A binder for this site on N-acetylglucosamine-6-phosphate deacetylase from Clostridia faced a problem of mixed chemistry. Nonpolar side chains lay among charged groups and exposed backbone, spread over helices, strands and loops, and any group that the binder covered would have to give up some of its water.

Target sequence: MLIKNGLVFTKDFKFEKKDILIKDGIIEKVDDFIKADNIDENHIVDALGLKVIPGLTDIHFHGCVGYDFCDGTDEAISAMAKYQLSNGVTNICPATMTLPLERLKKICSVAANHKSGEGEAVLCGINLEGPFVSPHKCGAQNPEYVHKPDVEFLEELIKDSKGLTKLVTIAPEVNGAIDCIKALKDKISFSVGHTIANYNEAKLAFDMGANHITHLYNAMTGLTHREPGVVGAAAENERVMAEMICDGIHIHPAAIKAAFKMFGDDRIILISDSTMACGMPEGEYELGGLPVYLKDKAVRLKDGTLAGSATNVYECMVNIIKMGIPECSAIKAATYNPAKSIGILSECGTIEDGKRAGIVLIDENYDIKKVIR

Starting minibinder of 74 residues: MKKLEGFGFTEEKLEEFIEKFKKSPFGMTLQDFFKENPELIEYLQELNKEGGEEPKKEKREIVTQFIDARNKNL

Backbone model:
């Protein structure tokens, strides 16, 4: 396949007119001009007037289209992967909830045996959101199954997933958290979230090897001028990458803009945090065994508390562009940054020679015209 | 599908909606499509009210058919 005349988002994080040659699902060449000689015209795509971006990566979602990753079935993974691809997300790292070890082992084992088919986003990893959260910041997590950070627990899941477990949410203030980070920081990324940690506790976790924030601002201590909290500790550490739910519901646009200024565009990761309600009609659904309600694009518990989302990362990227985030920064936060953060950048996240084909063609209105995987 | 045929919704009507969605502009989200097609949204909302495993399975299988049809254009 040859893609011609497109404005391509290159490895330099800017748009340039390039041709793209794809062979056997691999980007063979990106160049200013590629001759169409010996290429069937049915395999030539004219991208004139279109922007060409890398396939997006969502590292934190629980479900979509009536399925949840915790269903623990190949069918659920396939259905969610199809929905994600339809929205320009070519790589997925779905998240678990707080569950008993035997349930998590089943979920990880099913994922490890999953074969990403045609028309599906590639399953690139597993995000463990729980059980190492604070009992005081559970949100929709079941407090019955919350327990202390445990090295052996994580090692079992890493093994059963055949290495697909990429990151784990941890509350650094709970006993055993720092020891767990130190023991496993070279095997899995530790993401600070669902926590009551103060600045000193968060800083210690980052100093000891934690390198992520789970949904910045949400379910953590905020930035104040005498107690900077988790937000302040993360902002000052250059190695820490921050997830953000940019659906216009979880975070005020001013706070999104402030985060881009504090972290820079190298350290922000757009996530959906979507639930099974995403892509579904308004009504009642479930998250972590609790009823949740989709109305007016928001997913809430009965008491009105936000409980995940009904969005996707493509929508989030478009939202922040419309809020005034520079387009190239927004695209980077939805493509390069998440792929780097879970260690898959050698395979995807940019349009470069030798990478897996994962490409989205978009028009001036941000309507998707084609997804190539 | 048999229980809800009393709402005037048949497998043939479902196929008509799927074809309509497949032909719609790519920027038409599935959620916007539901809002613009009240007979379809009414049927899916009745499945939401019934609970249990069989109606939940039917609803998400229907949604998957819409996604599969759209993905053929990618």
């Amino acid at each position: 396949m040859l893609i011609k005349n497109g404005l391509v988002f290159t490895k330099d994080f800017k748009f340039e007119k390039k041709d793209i040659l794809i062979k056997d699902g691999i980007i063979e060449k990106v160049d200013d001009f590629i001759k169409a000689d010996n290429i069937d015209e049915n395999h030539i795509v004219d991208a004139l007037g279109l922007k060409v971006i890398p396939g997006l990566t969502d590292i934190h979602f629980h479900g979509c289209v009536g399925y949840d990753f915790c269903d623990g079935t190949d069918e659920a993974i396939s259905a969610m992967a199809k929905y994600q691809l339809s929205n320009g997300v070519t790589n997925i790292c779905p998240a678990t909830m707080t569950l008993p070890l035997e349930r998590l082992k089943k979920i990880c084992s099913v994922a490890a045996n999953h074969k990403s088919g045609e028309g599906e986003a590639v399953l690139c990893g597993i995000n463990l959101e729980g059980p190492f959260v604070s009992p005081h910041k559970c949100g929709a997590q079941n407090p019955e199954y919350v327990h202390k950070p445990d090295v052996e627990f994580l090692e079992e899941l890493i093994k059963d997933s055949k290495g697909l477990t990429k990151l784990v949410t941890i509350a650094p203030e709970v006993n055993g958290a720092i020891d767990c980070i130190k023991a496993l920081k070279d095997k899995i990324s530790f993401s600070v979230g669902h926590t009551i940690a103060n600045y000193n506790e968060a800083k210690l976790a980052f100093d000891m090897g934690a390198n992520h924030i789970t949904h910045l601002y949400n379910a953590m201590t905020g930035l104040t001028h005498r107690e900077p909290g988790v937000v302040g500790a993360a902002a000052e550490n250059e190695r820490v990458m921050a997830e953000m739910i940019c659906d216009g519901i979880h975070i005020h646009p001013a706070a999104i803009k402030a985060a881009f200024k504090m972290f820079g565009d190298d350290r922000i990761i757009l996530i959906s945090d979507s639930t099974m309600a995403c892509g579904m009609p308004e009504g009642e659904y479930e998250l972590g065994g609790l009823p949740v309600y989709l109305k007016d694009k928001a997913v809430r518990l009965k008491d009105g508390t936000l409980a995940g989302s009904a969005t996707n990362v493509y929508e989030c990227m478009v939202n922040i562009i419309k809020m005034g985030i520079p387009e190239c920064s927004a695209i980077k936060a939805a493509t390069y940054n998440p792929a780097k953060s879970i260690g898959i950048l050698s395979e995807c996240g940019t349009i470069e020679d030798g990478k897996r084909a994962g490409i989205v063609l978009i028009d001036e209105n941000y309507d998707i015209k084609k997804v190539i995987r | 599908m048999k229980k809800l045929e009393g709402f005037g919704f048949t497998e043939e009507k479902l196929e008509e909606f799927i074809e309509k969605f497949k032909k719609s502009p790519f920027g038409m989200t599935l959620q916007d499509f539901f809002k613009e097609n009240p007979e379809l949204i009414e049927y899916l909302q009745e499945l939401n009210k019934e609970g249990g495993e069989e109606p939940k399975k039917e609803k998400r299988e229907i949604v998957t058919q819409f996604i599969d049809a759209r993905n053929k254009n990618l």

All structures and outcomes described here were computed, and none was measured by experiment.

In the starting design, the binder's fifth helix lay against target Val65, Tyr67, Lys82 and Tyr83, while its third and fourth helices met the target loop bearing Met280 and Pro281. Binder loops reached target Leu85, Ile368 and Val371. Each variant was made from the best design so far, called the reference, and compared with it.

The first variant had glutamine in place of Lys59, a residue of the binder's fifth helix that rested against target Met280. Predicted affinity increased greatly, and this variant became the reference. Glutamine kept the contact with Met280. Elsewhere, binder Asn48 met target Gly283 and hydrogen-bonded to the backbone of Glu284, binder Asn71 bonded to the backbone of target Gly119, and binder Lys56 lost its salt bridge to target Glu286. A neutral amide was probably less costly than a charge beside methionine, although the other rearrangements may have contributed.

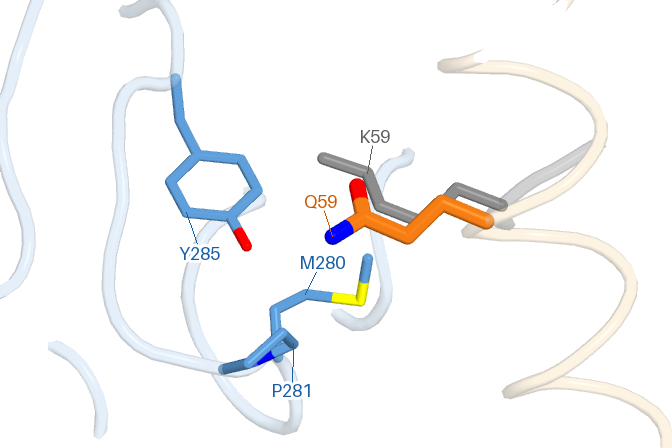
Glutamine (orange) in place of binder Lys59 (gray), with target Met280, Pro281 and Tyr285 in blue. Only one of the repeated predictions is pictured each time, with dashes for its possible hydrogen bonds; some don't hold up in repeat predictions, and the text doesn't count them.

Asparagine was tried in place of Asp68, which lay against target Lys82 from the fifth helix and formed a salt bridge with it. Predicted binding was essentially unchanged, and the reference was kept. The asparagine only grazed the lysine. The lost ion pair had apparently been worth little, as is common where water competes for both charges.

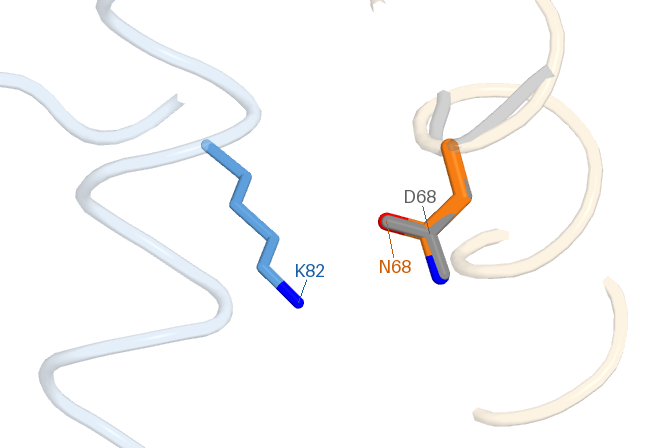
Asparagine in place of binder Asp68, with target Lys82.

Leucine in place of Phe26 altered a binder loop residue that touched target Ser86, Ile368 and Val371. The variant was predicted to bind more tightly and became the reference. Leucine lay against target Ile368 and Lys369, while binder Leu74 gained contact with target Ser86. The smaller aliphatic side chain may have fitted this patch more comfortably than the ring while keeping it nonpolar.

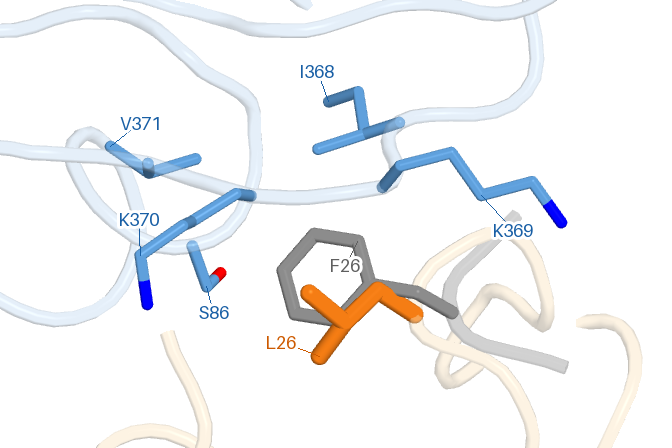
Leucine in place of binder Phe26, with target Ser86, Ile368, Lys369, Lys370 and Val371.

In the binder's fourth helix, tryptophan was put in place of Asn48, which touched target Gly283 and hydrogen-bonded to the backbone of Glu284. This variant scored far below the reference. Tryptophan retained the backbone bond and lay against target Glu284 and Tyr285, and binder Leu44 gained contact with target Pro281. These contacts did not explain the loss, though the bulky ring may have been ill suited to a close approach at target Gly283.

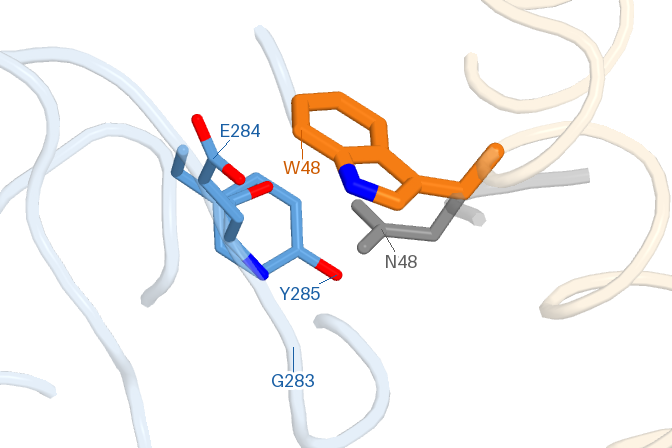
Tryptophan in place of binder Asn48, with target Gly283, Glu284 and Tyr285.

Another variant carried leucine in place of Gly27, a binder loop residue in only glancing contact with target Asp367 and Ile368. Predicted binding was sharply reduced. The new side chain pressed against Asp367, where it may have screened the carboxylate from water without supplying a polar partner. The loop may also have depended on the conformational freedom of glycine.

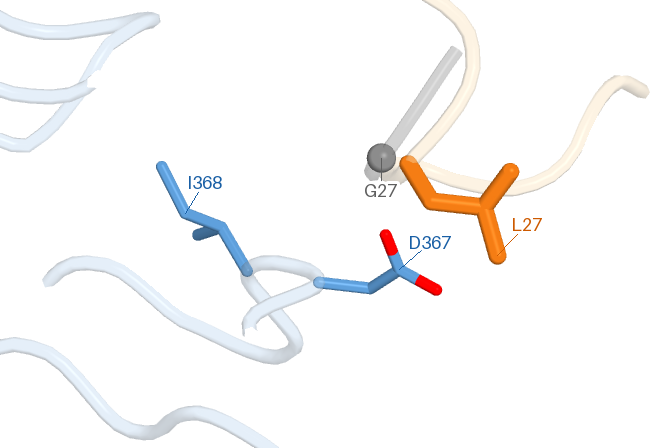
Leucine in place of binder Gly27, with target Asp367 and Ile368.

Valine in place of Gly27 put a shorter, branched side chain at the same position, on the fringe of target Asp367 and Ile368. Predicted affinity decreased, though less than with leucine. Valine also lay against Asp367. Both results were consistent with a position that had little use for nonpolar bulk, whether because of the neighboring charge or the shape of the loop.

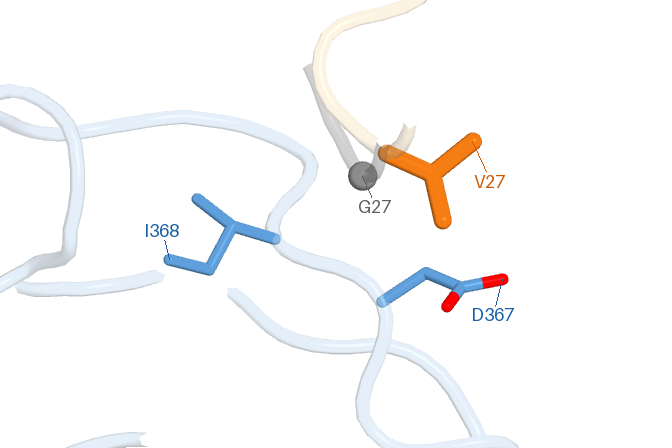
Valine in place of binder Gly27, with target Asp367 and Ile368.

Tyrosine was introduced in place of Lys56, a fifth-helix residue that in the reference scarcely reached target Glu286. The variant scored about level with the reference and was not carried forward. Tyrosine hydrogen-bonded to Glu286 and touched target Met276 and Tyr285. Binder Pro55 also met target Glu284, and binder Arg60 bonded to the backbone of target Gly66. Binder Glu54, however, came close to target Glu286, and repulsion between these acids may have offset the additions.

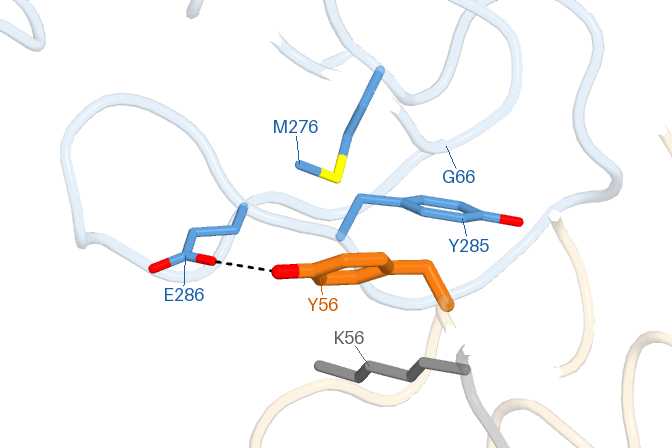
Tyrosine in place of binder Lys56, with target Gly66, Met276, Tyr285 and Glu286.

Glutamate in place of Arg60 reversed the charge of a fifth-helix residue lying across target Gly66 and Tyr67. The variant was predicted to bind much more weakly. Glutamate touched the same residues, and a like-charge approach between binder Glu61 and target Glu75 even disappeared. A plausible cause was the nearby target Asp71, which had paired with the arginine in the starting design and would tend to repel a carboxylate.

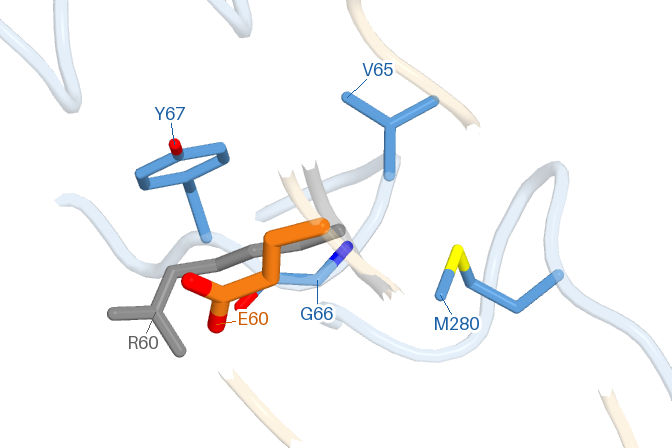
Glutamate in place of binder Arg60, with target Val65, Gly66, Tyr67 and Met280.

Farther along that helix, glutamate was tried in place of Ile67, which sat among target Val65, Lys82 and Tyr83. Predicted affinity fell steeply. Glutamate still touched Tyr83 and formed a hydrogen bond to target Ser86, but the contacts with Val65 and Lys82 were gone. The new bond probably could not repay the lost packing and the cost of bringing a charge into a largely nonpolar patch.

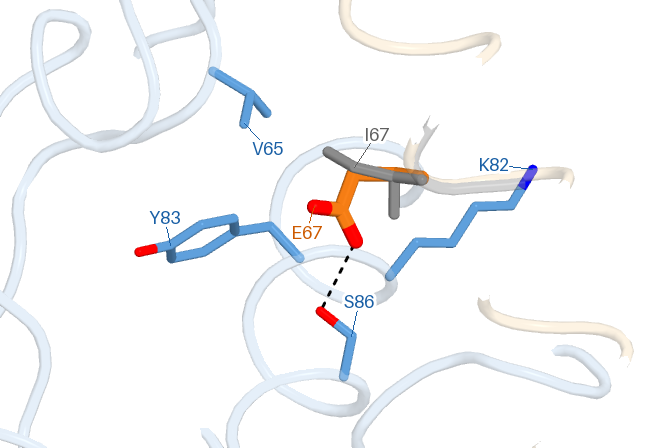
Glutamate in place of binder Ile67, with target Val65, Lys82, Tyr83 and Ser86.

At the binder's C terminus, glutamate in place of Leu74 changed a residue that rested on target Leu85, Ser86 and Val371. Predicted binding was reduced. Glutamate merely brushed target Lys370 and Val371 and made no salt bridge with the lysine. The leucine had most likely served as a hydrophobic cover for a surface that offered little to a carboxylate.

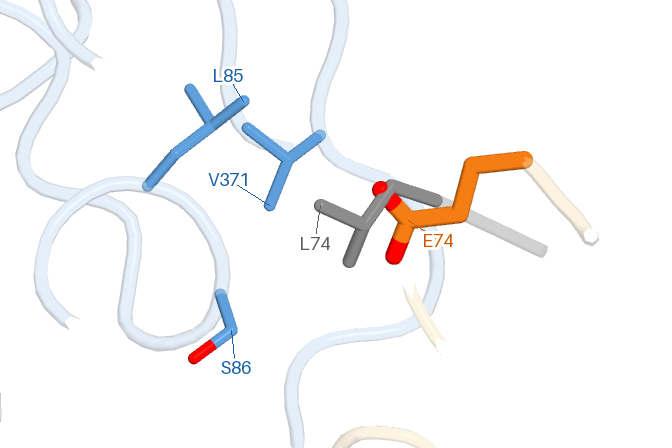
Glutamate in place of binder Leu74, with target Leu85, Ser86 and Val371.

Isoleucine in place of Arg60 set a hydrocarbon side chain where the binder's arginine had lain over target Gly66 and Tyr67. The variant scored below the reference. Those contacts persisted, but binder Ile41 parted from target Pro281, and binder Glu61 was no longer close to target Glu75. Arginine thus ranked above a neutral residue, which lost less than an acidic one, an order suggesting that positive charge mattered here beyond packing alone.

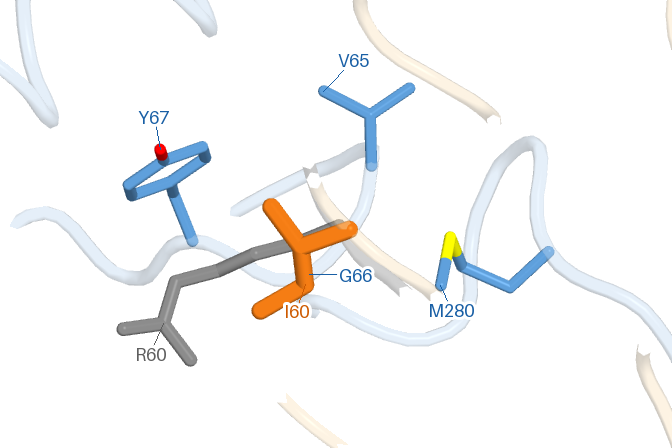
Isoleucine in place of binder Arg60, with target Val65, Gly66, Tyr67 and Met280.

Near the end of the fifth helix, glutamate was put in place of Asn71, which hydrogen-bonded to the backbone of target Lys82. Weaker binding was predicted. Glutamate touched target Gly119 and lacked the backbone bond, while binder Lys56 regained its salt bridge with target Glu286. An amide can donate a hydrogen bond to a backbone carbonyl and a carboxylate cannot, which probably accounted for the difference.

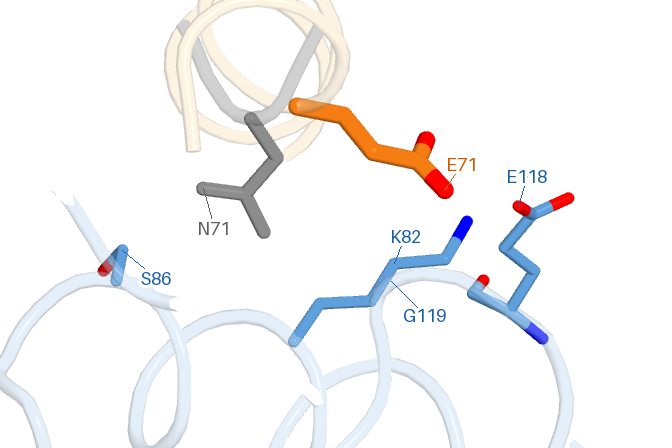
Glutamate in place of binder Asn71, with target Lys82, Ser86, Glu118 and Gly119.

Aspartate in place of Gln59 brought a shorter, acidic side chain to the binder position resting on target Met280. Predicted affinity decreased greatly. Aspartate hardly reached the methionine, binder Ile41 and Gln45 lost contact with target Pro281, and binder Asn48 left target Gly283. Binder Arg60 gained a backbone hydrogen bond to target Gly66 and a salt bridge to target Asp71, but these seemingly did not compensate for the looser hold around Met280.

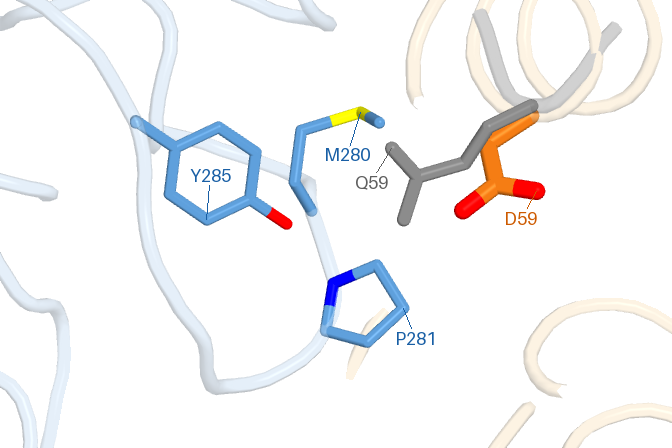
Aspartate in place of binder Gln59, with target Met280, Pro281 and Tyr285.

Valine in place of Gln59 offered the same target methionine a small nonpolar neighbor. This variant was predicted to bind more weakly than the reference. Valine touched both Met280 and Pro281 of the target, but binder Gln45 lost its contact with that proline. Binder Asn48 gave up target Gly283 and the Glu284 backbone for a hydrogen bond to Tyr285. Since glutamine outranked lysine, aspartate and valine, the position appeared to favor a side chain that was long, polar and uncharged.

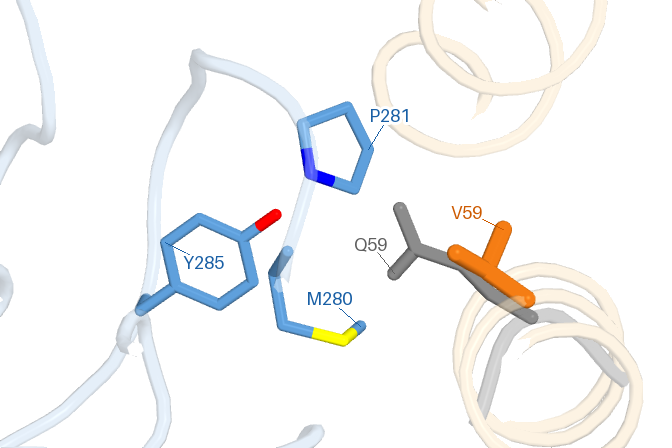
Valine in place of binder Gln59, with target Met280, Pro281 and Tyr285.

In the binder's third helix, tyrosine was tried in place of Phe34, which in the reference only skimmed target Gly279, Met280 and Pro281. Predicted binding was improved, and the variant became the reference. Tyrosine hydrogen-bonded to the backbone of Gly279 and settled against Met280 and Pro281, while binder Leu30 gained contacts with target Tyr83 and Gly279. The added hydroxyl probably anchored the ring in a position where it could pack more closely.

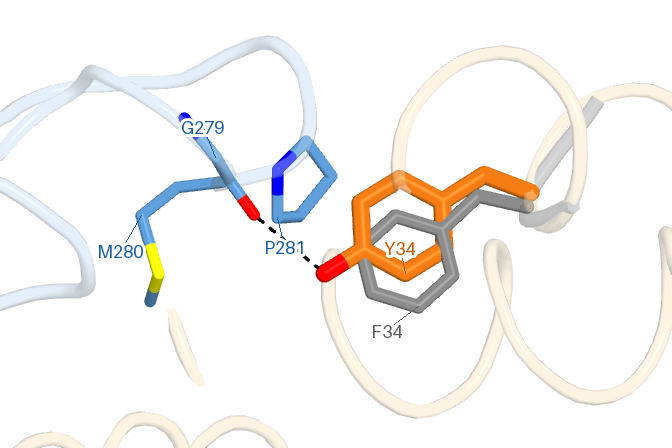
Tyrosine in place of binder Phe34, with target Gly279, Met280 and Pro281.

Glutamate in place of Asp68 lengthened the binder side chain that formed the salt bridge to target Lys82. Predicted affinity stayed about the same, so the reference was retained. Glutamate preserved the bridge and also lay against the lysine. Together with the asparagine variant, this suggested that neither the charge nor the exact reach of this residue mattered much.

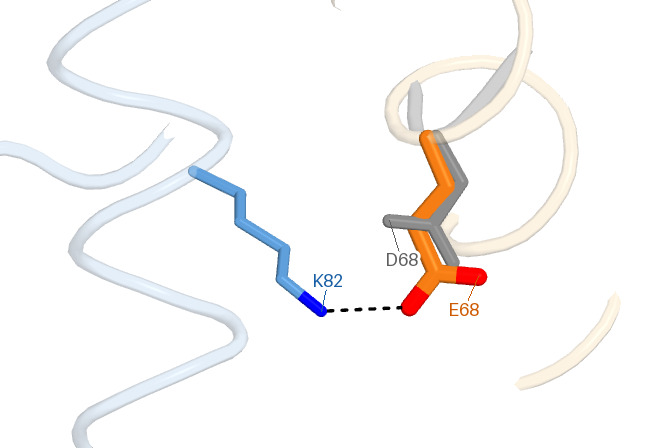
Glutamate in place of binder Asp68, with target Lys82.

The best design overall carried leucine in place of Phe26, tyrosine in place of Phe34 and glutamine in place of Lys59. It was predicted to bind far more tightly than the starting design, and its interface was modelled with confidence.

Final sequence: MKKLEGFGFTEEKLEEFIEKFKKSPLGMTLQDFYKENPELIEYLQELNKEGGEEPKKEQREIVTQFIDARNKNL

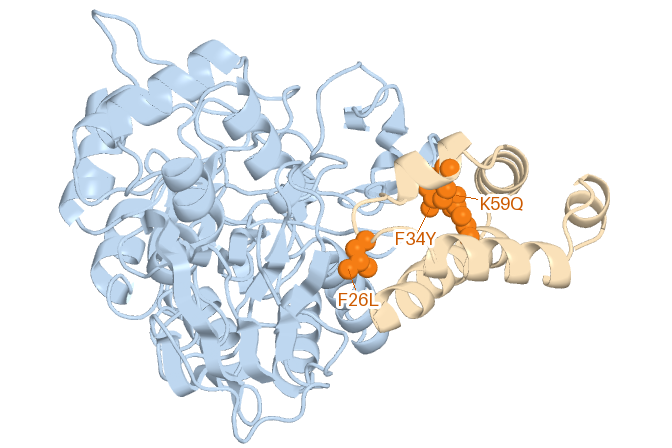
The final complex, with the target in pale blue, the binder in pale orange and the side chains that differ from the start as orange spheres.

The predictions favored a binder that enclosed target Met280 and Pro281 with uncharged side chains and hydrogen-bonded to the surrounding backbone. In the final model, binder Tyr34, Gln31, Gln45 and Asn48 bonded to the backbone of target Gly279, Met280, Glu282 and Glu284, respectively. Binder Gln59 lay on the methionine and bonded to target Tyr285. Binder Leu30, Ile41, Leu44 and Val63 added nonpolar contacts, although these, like Gln31 and Gln45, were never varied.

Elsewhere on the binder, the predictions favored aliphatic residues at positions 26, 67 and 74, arginine at 60, an amide able to reach the target backbone at 71, and glycine at 27. Positions 56 and 68 were indifferent to the mutations tried, so extra contacts or a salt bridge alone did not ensure higher predicted affinity. The changes to avoid were acidic residues at positions 59, 60, 67, 71 and 74, lysine or valine at 59, nonpolar bulk at 27 and tryptophan at 48.